# Editing a nanobody against an Hsp90 ATPase activator homologue

The target is a bacterial Activator of Hsp90 ATPase homologue 1/2-like C-terminal domain-containing protein.

Target sequence: MPKTIKQSVVLKGSPHQVYEMLMDEKIHAAFTGAGAKISRKKGGKFTAWDDYIEGTNLELVPDEKIVQKWRASDWPEGEYSEATFEMEKTKGGTKLTFTQTGMPDGNYADIKKGWVEFYWEPMEKFLGK

Starting nanobody, numbered sequentially along the chain: QVQLVESGGGLVQAGGSLRLSCAVSGRAFINLTVGWFRQAPGKEREFVAGIRARDGSTYVADSAKGRFTISRDNAKNSVYLQMDSLKPEDTALYYCAARDYFGTPIKTDEKQYKYWGQGTQVTVSS

The predicted pose of the binder on its target:
Amino acid sequence: MPKTIKQSVVLKGSPHQVYEMLMDEKIHAAFTGAGAKISRKKGGKFTAWDDYIEGTNLELVPDEKIVQKWRASDWPEGEYSEATFEMEKTKGGTKLTFTQTGMPDGNYADIKKGWVEFYWEPMEKFLGK
Amino acid sequence: QVQLVESGGGLVQAGGSLRLSCAVSGRAFINLTVGWFRQAPGKEREFVAGIRARDGSTYVADSAKGRFTISRDNAKNSVYLQMDSLKPEDTALYYCAARDYFGTPIKTDEKQYKYWGQGTQVTVSS
């Protein structure tokens, strides 16, 4: 049975700020500490984490939704997941809901933990400055 | 590409100490987990110790616990294995290995490590 990651976090920033953290390659690099190259177009390609991560933008709704084909370089060749980021304005800032499906069976636990350690926590710290 | 260069091996008397170094180049060091493995004559290669460069968390195999300490220096892109109270059983070719990671615990299976050095010999005489 394929596993699904679904996580949410409330971030102290506007939906626009959160969207830009995920889509602007300079801001992405600032909070992750690793290089990124990110197209802002549907169908455009991206890399992150100094090319450890790569994929393609499938759907982009500014300040609301990002859907990407997404893989790490240590996954079986040709295997991609689908990663979905949804941003909703809330009283505390932005509720970011993240869903990821289609990960290789052996990578679910690692990827699940990785989003918390390398995205949500650093994003919270970046926005709290 | 990640390149790993080990140094610090040599001949030492039982009870002595050695410090192995692993210099890492070719990719952002902070995004790596670095491990030390060893292969004694006639034996399978085994995990010794590992460190996550970003947060400095470590894991040391039971055979080395209490005697070996792993550390890193992010300014020098280097990992060190301090080996104290050496025994003849510690004689082996010691390899530095690295992997990219995304929130993973330190892996002890050598198949999880993508980048490997050529090894440095440690010989402990009785």

All structures and binding outcomes here are computed predictions, not measurements.

## 1. F102I

F102I trades an aromatic ring in the nanobody's CDR3 for a branched aliphatic side chain, and computed binding goes down. Neither the parent nor the mutant can be placed reliably on the target, so contacts cannot explain the loss. The starting design remains the parent.

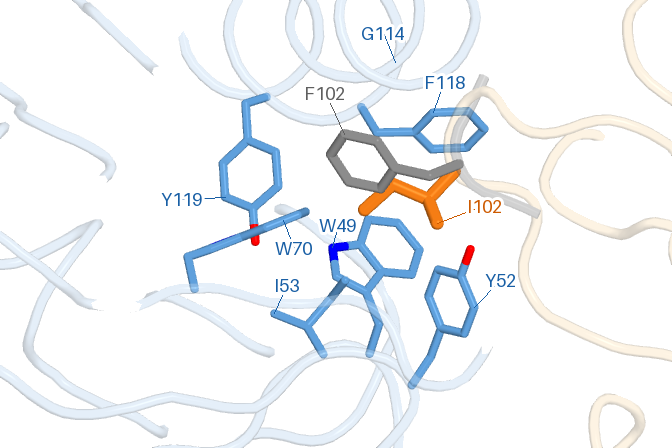
F102I, with the old side chain in gray, the new one in orange, and target residues including Tyr52, Trp70 and Phe118 in blue. Each close-up shows one of several predicted models, with close polar atoms joined by dashes; only those that persist from model to model count as bonds in the text.

## 2. T104D/K114R

The CDR3 mutant T104D/K114R comes out behind in the prediction. One edit adds a negative charge, while the other keeps a positive charge on a broader group. The binding geometry is still uncertain, and the effects of the two cannot be separated.

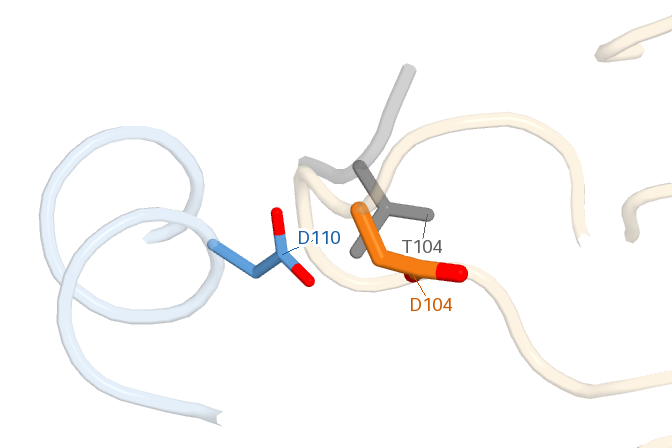
T104D shown with target Asp110.

## 3. F102L/T104Q

F102L/T104Q is disfavored by the calculation. CDR3 again loses its ring at 102, this time alongside a longer polar side chain at 104. With no dependable model of either complex, the cause stays open.

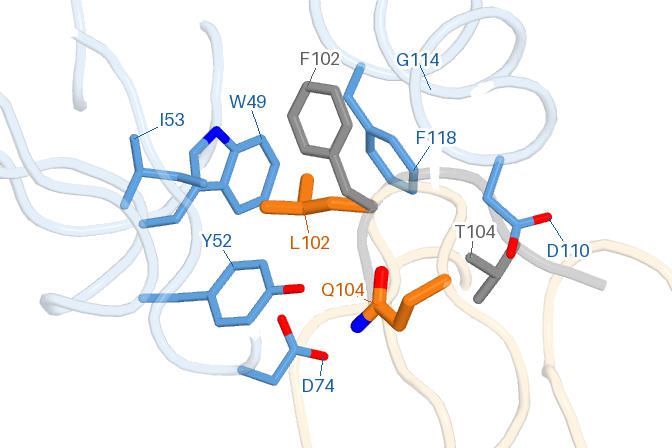
F102L/T104Q shown with target Tyr52, Asp74, Asp110 and Phe118.

## 4. G103W

With G103W in CDR3, predicted binding is essentially unchanged. The parent has no settled placement, whereas the new indole lies against target Trp70 and the helical residues Ile111, Gly114, Trp115, Phe118 and Tyr119. This largely aromatic patch is a natural home for a ring, but reaching it from position 103 brings no clear gain, and the edit is not kept.

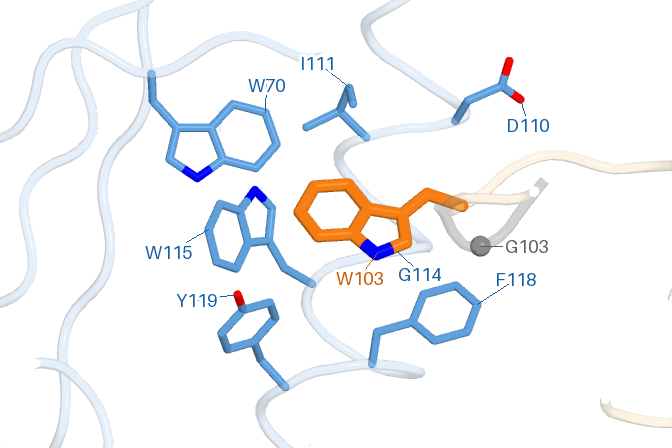
G103W among target Trp70, Ile111, Trp115, Phe118 and Tyr119.

## 5. T33S/D100Y

Computed binding goes up sharply with T33S/D100Y, and this mutant becomes the parent. The previously uncertain complex now has a defined arrangement. In CDR3, Tyr100 rests against target Ala34, Trp49, Asp50 and Tyr52, and hydrogen-bonds to Asp50. Ser33, in CDR1, makes no consistent contact.

Tyrosine plausibly suits this site because it offers a ring to the aromatic residues and a donor to the carboxylate, which an aspartate might repel. The contacts point to D100Y, although neither edit is tested alone.

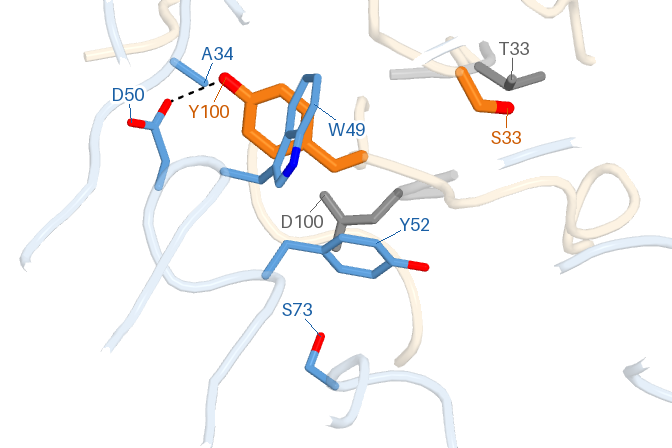
T33S/D100Y shown with target Ala34, Trp49, Asp50 and Tyr52.

## 6. T104Y/Y115K

Predicted binding is reduced by T104Y/Y115K, both in CDR3. The nanobody's Thr104 only grazes target Tyr52, Asp74 and Asp110, while Tyr104 lies against Asp74, Asn107 and Asp110 and hydrogen-bonds to Trp75 and Asn107. Further along the nanobody, Lys115 loses the light contact that Tyr115 makes with target Asp50, and Lys114 loses its hydrogen bond to that residue's backbone. Those losses may outweigh the new contacts, though either edit could be responsible.

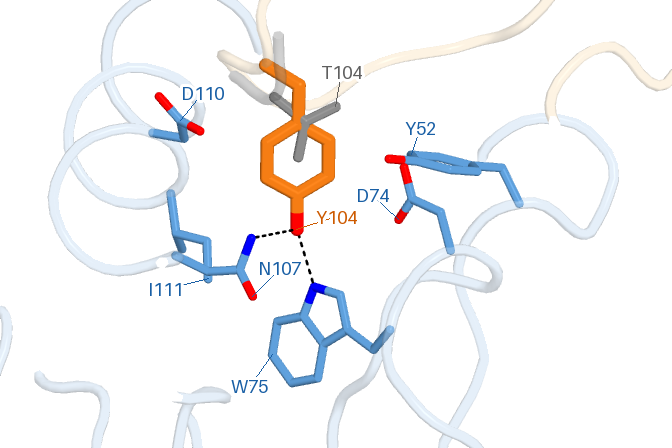
T104Y beside target Asp74, Trp75, Asn107 and Asp110.

## 7. Y100K

Y100K falls far behind the parent in the prediction. The CDR3 lysine still reaches target Asp50 and Tyr52, but gives up Ala34, Trp49 and the hydrogen bond to Asp50. A positive charge beside an aspartate is apparently no substitute for the broad face and hydroxyl of tyrosine.

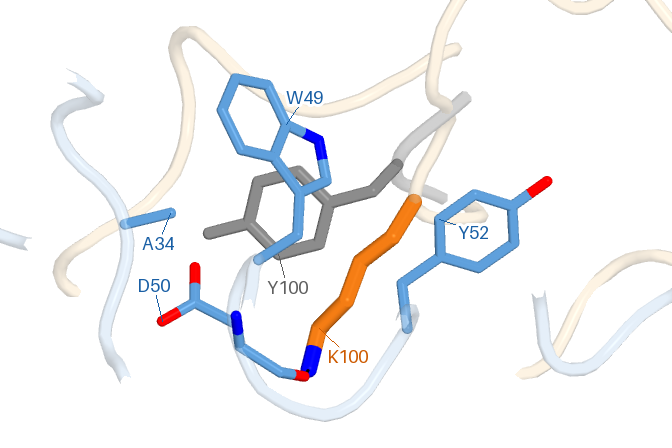
Y100K with target Ala34, Trp49, Asp50 and Tyr52.

## 8. Y101T/F102R

The calculation strongly disfavors Y101T/F102R. In the parent's CDR3, Tyr101 leans on target Phe118. Its neighbor Phe102 nestles among target Tyr52, Trp70, Ile111, Gly114, Trp115, Phe118 and Tyr119, with a backbone hydrogen bond to Tyr52. The mutant can no longer be positioned with confidence. Putting a charged arginine into that hydrophobic pocket is a likely cause, but two rings are removed at once.

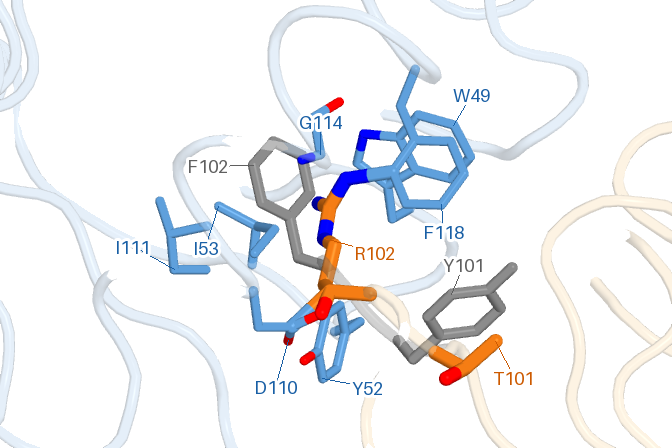
Y101T/F102R with target Trp49, Tyr52, Ile111 and Phe118.

## 9. Y100I

Y100I sends computed binding steeply down. Of the tyrosine's partners on the target, isoleucine retains only Tyr52, and the hydrogen bond to Asp50 disappears. Hydrophobicity alone seems insufficient at this CDR3 position, since a short, branched side chain has neither the reach nor the polar tip.

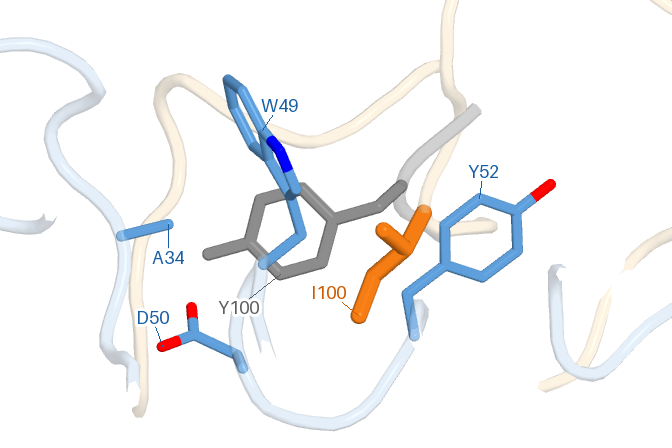
Y100I with target Ala34, Trp49, Asp50 and Tyr52.

## 10. Y100G/K107N

For the CDR3 pair Y100G/K107N, predicted binding is greatly reduced. Gly100 keeps just a faint contact with target Tyr52, and position 107 brushes target Asp74 as either lysine or asparagine. Elsewhere, nanobody Asn31 leaves target Phe118, and nanobody Lys114 loses its bond to the backbone of target Asp50.

The nanobody's Phe102 picks up target Trp49 and its Asp55 escapes the like charge of target Glu117, but these shifts do not compensate. Given the single edits at 100, the missing tyrosine is the probable cause.

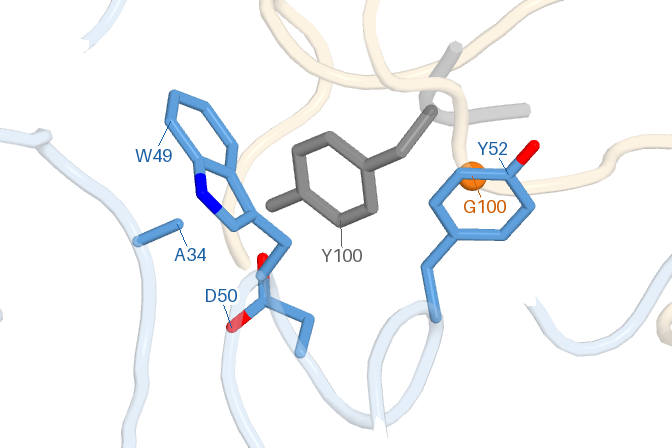
Y100G with target Ala34, Trp49, Asp50 and Tyr52.

## 11. R99L

R99L lowers computed binding. Arg99 in CDR3 forms a salt bridge with Asp74 in a target loop, whereas leucine finds no lasting partner. This single edit suggests that the charge pair contributes to the interface.

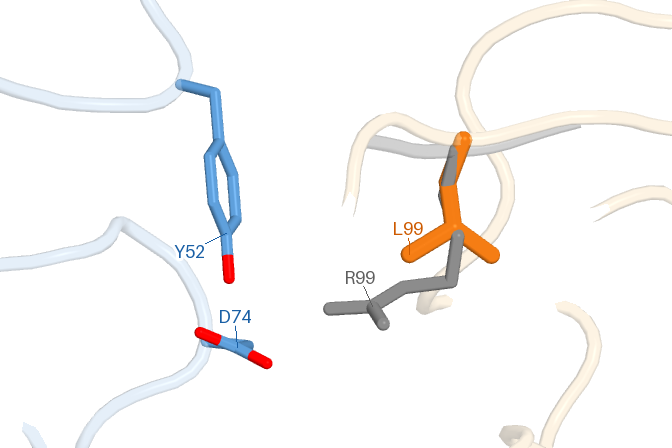
R99L near target Tyr52 and Asp74.

## 12. R27I/A28E

The CDR1 mutant R27I/A28E comes out ahead in the prediction, and both edits are carried forward. In the parent, Arg27 lies against target Gly33 while Ala28 only skims it. Afterward, Glu28 takes over that contact and Ile27 has no stable one. The loop also becomes more negative, but this exchange at a glycine does not readily explain the gain, and neither edit can be credited alone.

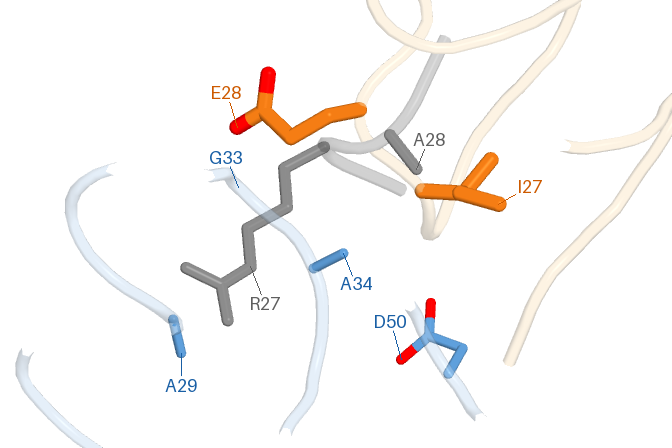
R27I/A28E with target Ala29, Gly33, Ala34 and Asp50.

## 13. Y101A

Predicted binding is improved by Y101A, which joins the parent. The CDR3 tyrosine sits against target Phe118, and alanine hardly reaches it, so the gain seems to come from elsewhere. Nanobody Arg52 acquires a salt bridge to target Glu117, and nanobody Arg99 a hydrogen bond to target Tyr52. The adjacent Phe102 gains target Trp49 while releasing Ile111. Removing a bulky ring may let the surrounding loops settle more closely onto the target.

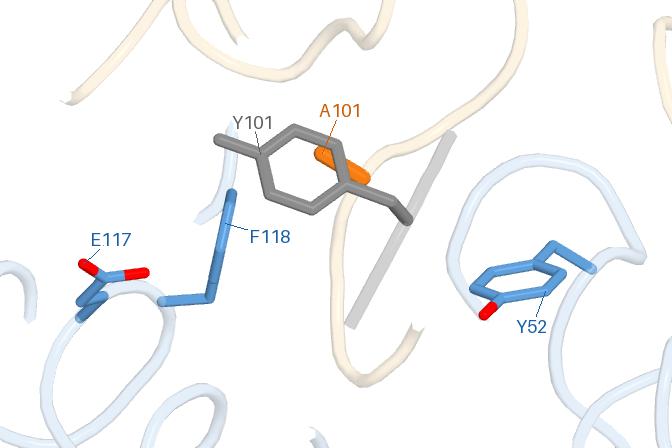
Y101A beside target Tyr52, Glu117 and Phe118.

## 14. R54Y/G103H

R54Y/G103H is heavily disfavored by the calculation. In CDR2, Tyr54 keeps the arginine's contacts with target Glu117 and Phe118 and adds a hydrogen bond to Glu121, but removes a positive charge near these acids. In CDR3, Gly103 lightly touches target Tyr52, Asn107, Asp110, Ile111 and Gly114, whereas histidine presses on Ile111.

Its nanobody neighbors lose ground: Phe102 no longer lies against target Trp49 and Tyr52, and Thr104 loses the hydrogen bond it makes to target Asp74 in this parent. Histidine may displace the loop, but tryptophan at 103 is tolerated in the starting design, so bulk is not always harmful and R54Y may share the blame.

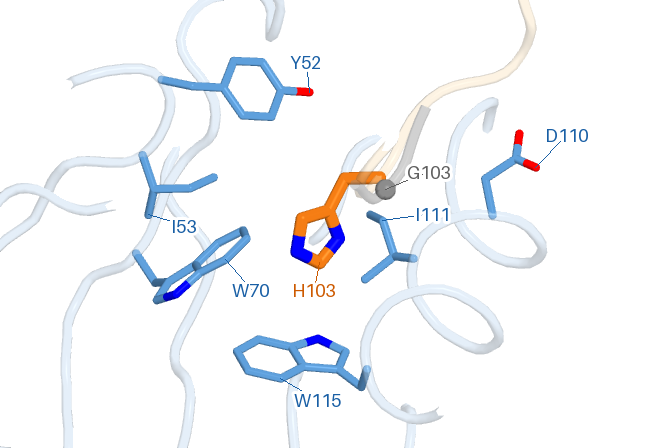
G103H with target Tyr52, Trp70, Asp110 and Ile111.

## 15. E28A/K107P

Computed binding drops with E28A/K107P. Restoring alanine in CDR1 weakens the contact with target Gly33. In CDR3, Lys107 by now forms a salt bridge with target Asp74, which proline cannot replace. Nanobody Thr104 also loses its bond to Asp74, and nanobody Phe102 loosens from target Tyr52 and Ile53, although nanobody Arg99 moves against Tyr52. Lost charge and a constrained backbone could both matter, but E28A may contribute too.

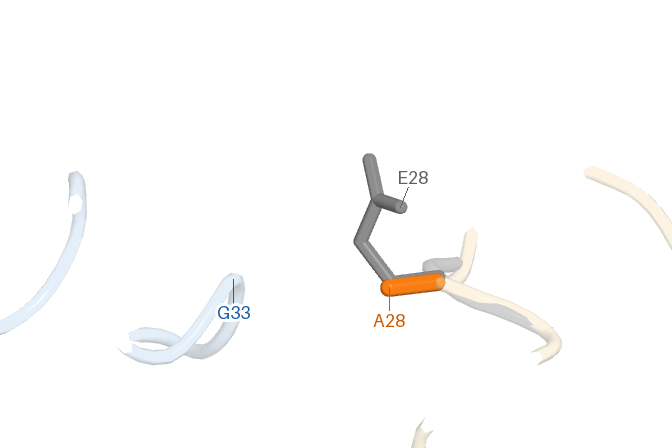
E28A next to target Gly33.

## 16. P105N

P105N comes out far behind in the prediction. Asparagine preserves the CDR3 proline's contact with target Asp110 and even adds a hydrogen bond, while nanobody Asp55 moves away from the like charge of target Glu117. However, the hydrogen bonds from the nanobody's Phe102 backbone to target Tyr52 and from its Thr104 to target Asp74 are lost. Proline probably holds the loop in a shape that supports them.

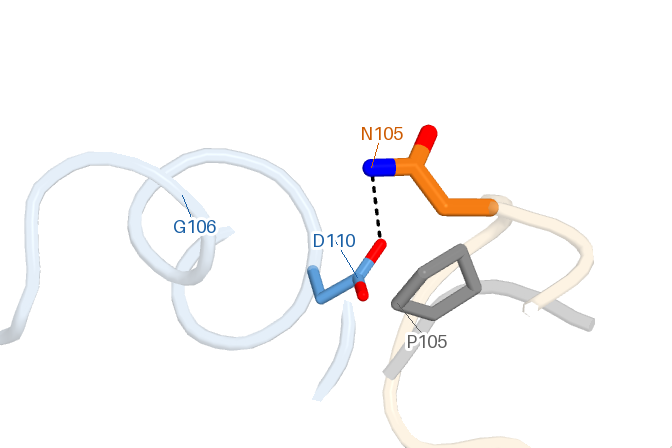
P105N with target Gly106 and Asp110.

## 17. F102G/K107R

With F102G/K107R in CDR3, predicted binding is much reduced. Phe102 fills the pocket lined by target Trp49, Tyr52, Ile53, Trp70, Gly114, Trp115, Phe118 and Tyr119. Glycine makes only glancing contact with Tyr52 and Phe118 and lacks the backbone hydrogen bond. Nanobody Arg107 maintains the salt bridge to target Asp74, though nanobody Thr104 loses its bond there. The emptied pocket is the likelier cause, even if the pair does not isolate it.

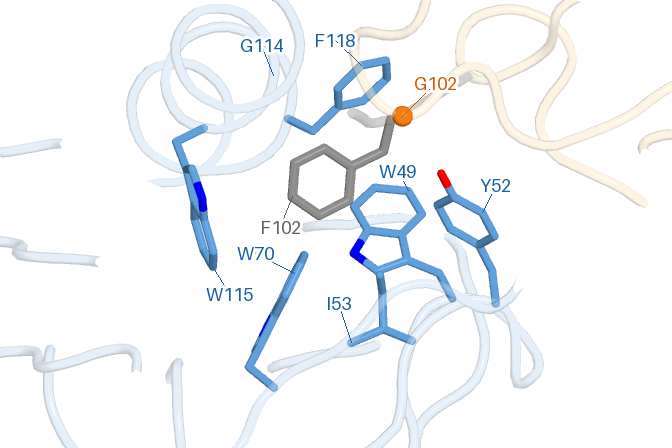
F102G among target Trp49, Tyr52, Trp70, Trp115 and Phe118.

## The resulting design and what the target favors

The best design carries R27I/A28E/T33S/D100Y/Y101A. Its predicted binding is far better than that of the start, and its interface is modeled with confidence.

Final sequence: QVQLVESGGGLVQAGGSLRLSCAVSGIEFINLSVGWFRQAPGKEREFVAGIRARDGSTYVADSAKGRFTISRDNAKNSVYLQMDSLKPEDTALYYCAARYAFGTPIKTDEKQYKYWGQGTQVTVSS

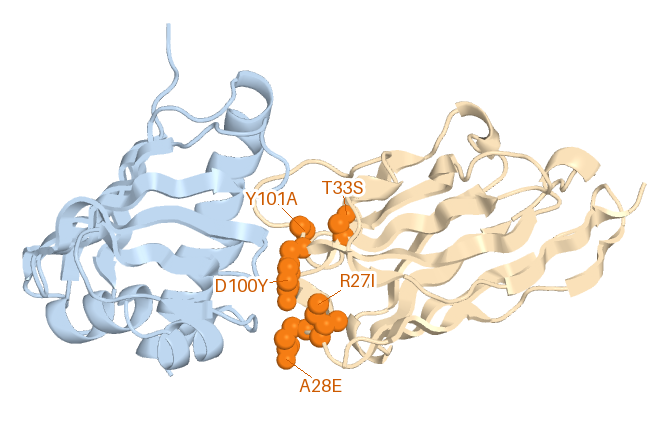
The final complex, with the target in pale blue, the nanobody in pale orange and the side chains that differ from the start as orange spheres.

The predictions favor a CDR3 built around two aromatic side chains. Tyr100 spans target Ala34, Trp49 and Tyr52 while hydrogen-bonding to Asp50, and neither lysine nor isoleucine can stand in for it. Phe102 occupies the hydrophobic pocket between the target's strands and helix, and every mutant that replaces it falls behind. Between these anchors, alanine is preferred to tyrosine at 101.

Around this core, the models favor positive side chains and hydrogen-bond donors facing the target's acids. Nanobody Arg99, Thr104 and Lys107 converge on target Asp74, nanobody Arg52 and Arg54 meet target Glu117, and nanobody Lys114 bonds to the backbone of target Asp50. Of these, only Arg99 is tested alone. In CDR1, Ile27 and Glu28 are favored as a pair. The nanobody's unedited Asn31 and Asp55 add polar links to the target's Thr32 backbone and Lys113, respectively.

The calculations argue against removing either aromatic anchor, giving up the charge pairs with target Asp74, or exchanging the nanobody's Pro105 for a more flexible residue such as asparagine. They favor keeping CDR3 seated as a whole over adding a local hydrogen bond at the expense of neighboring contacts.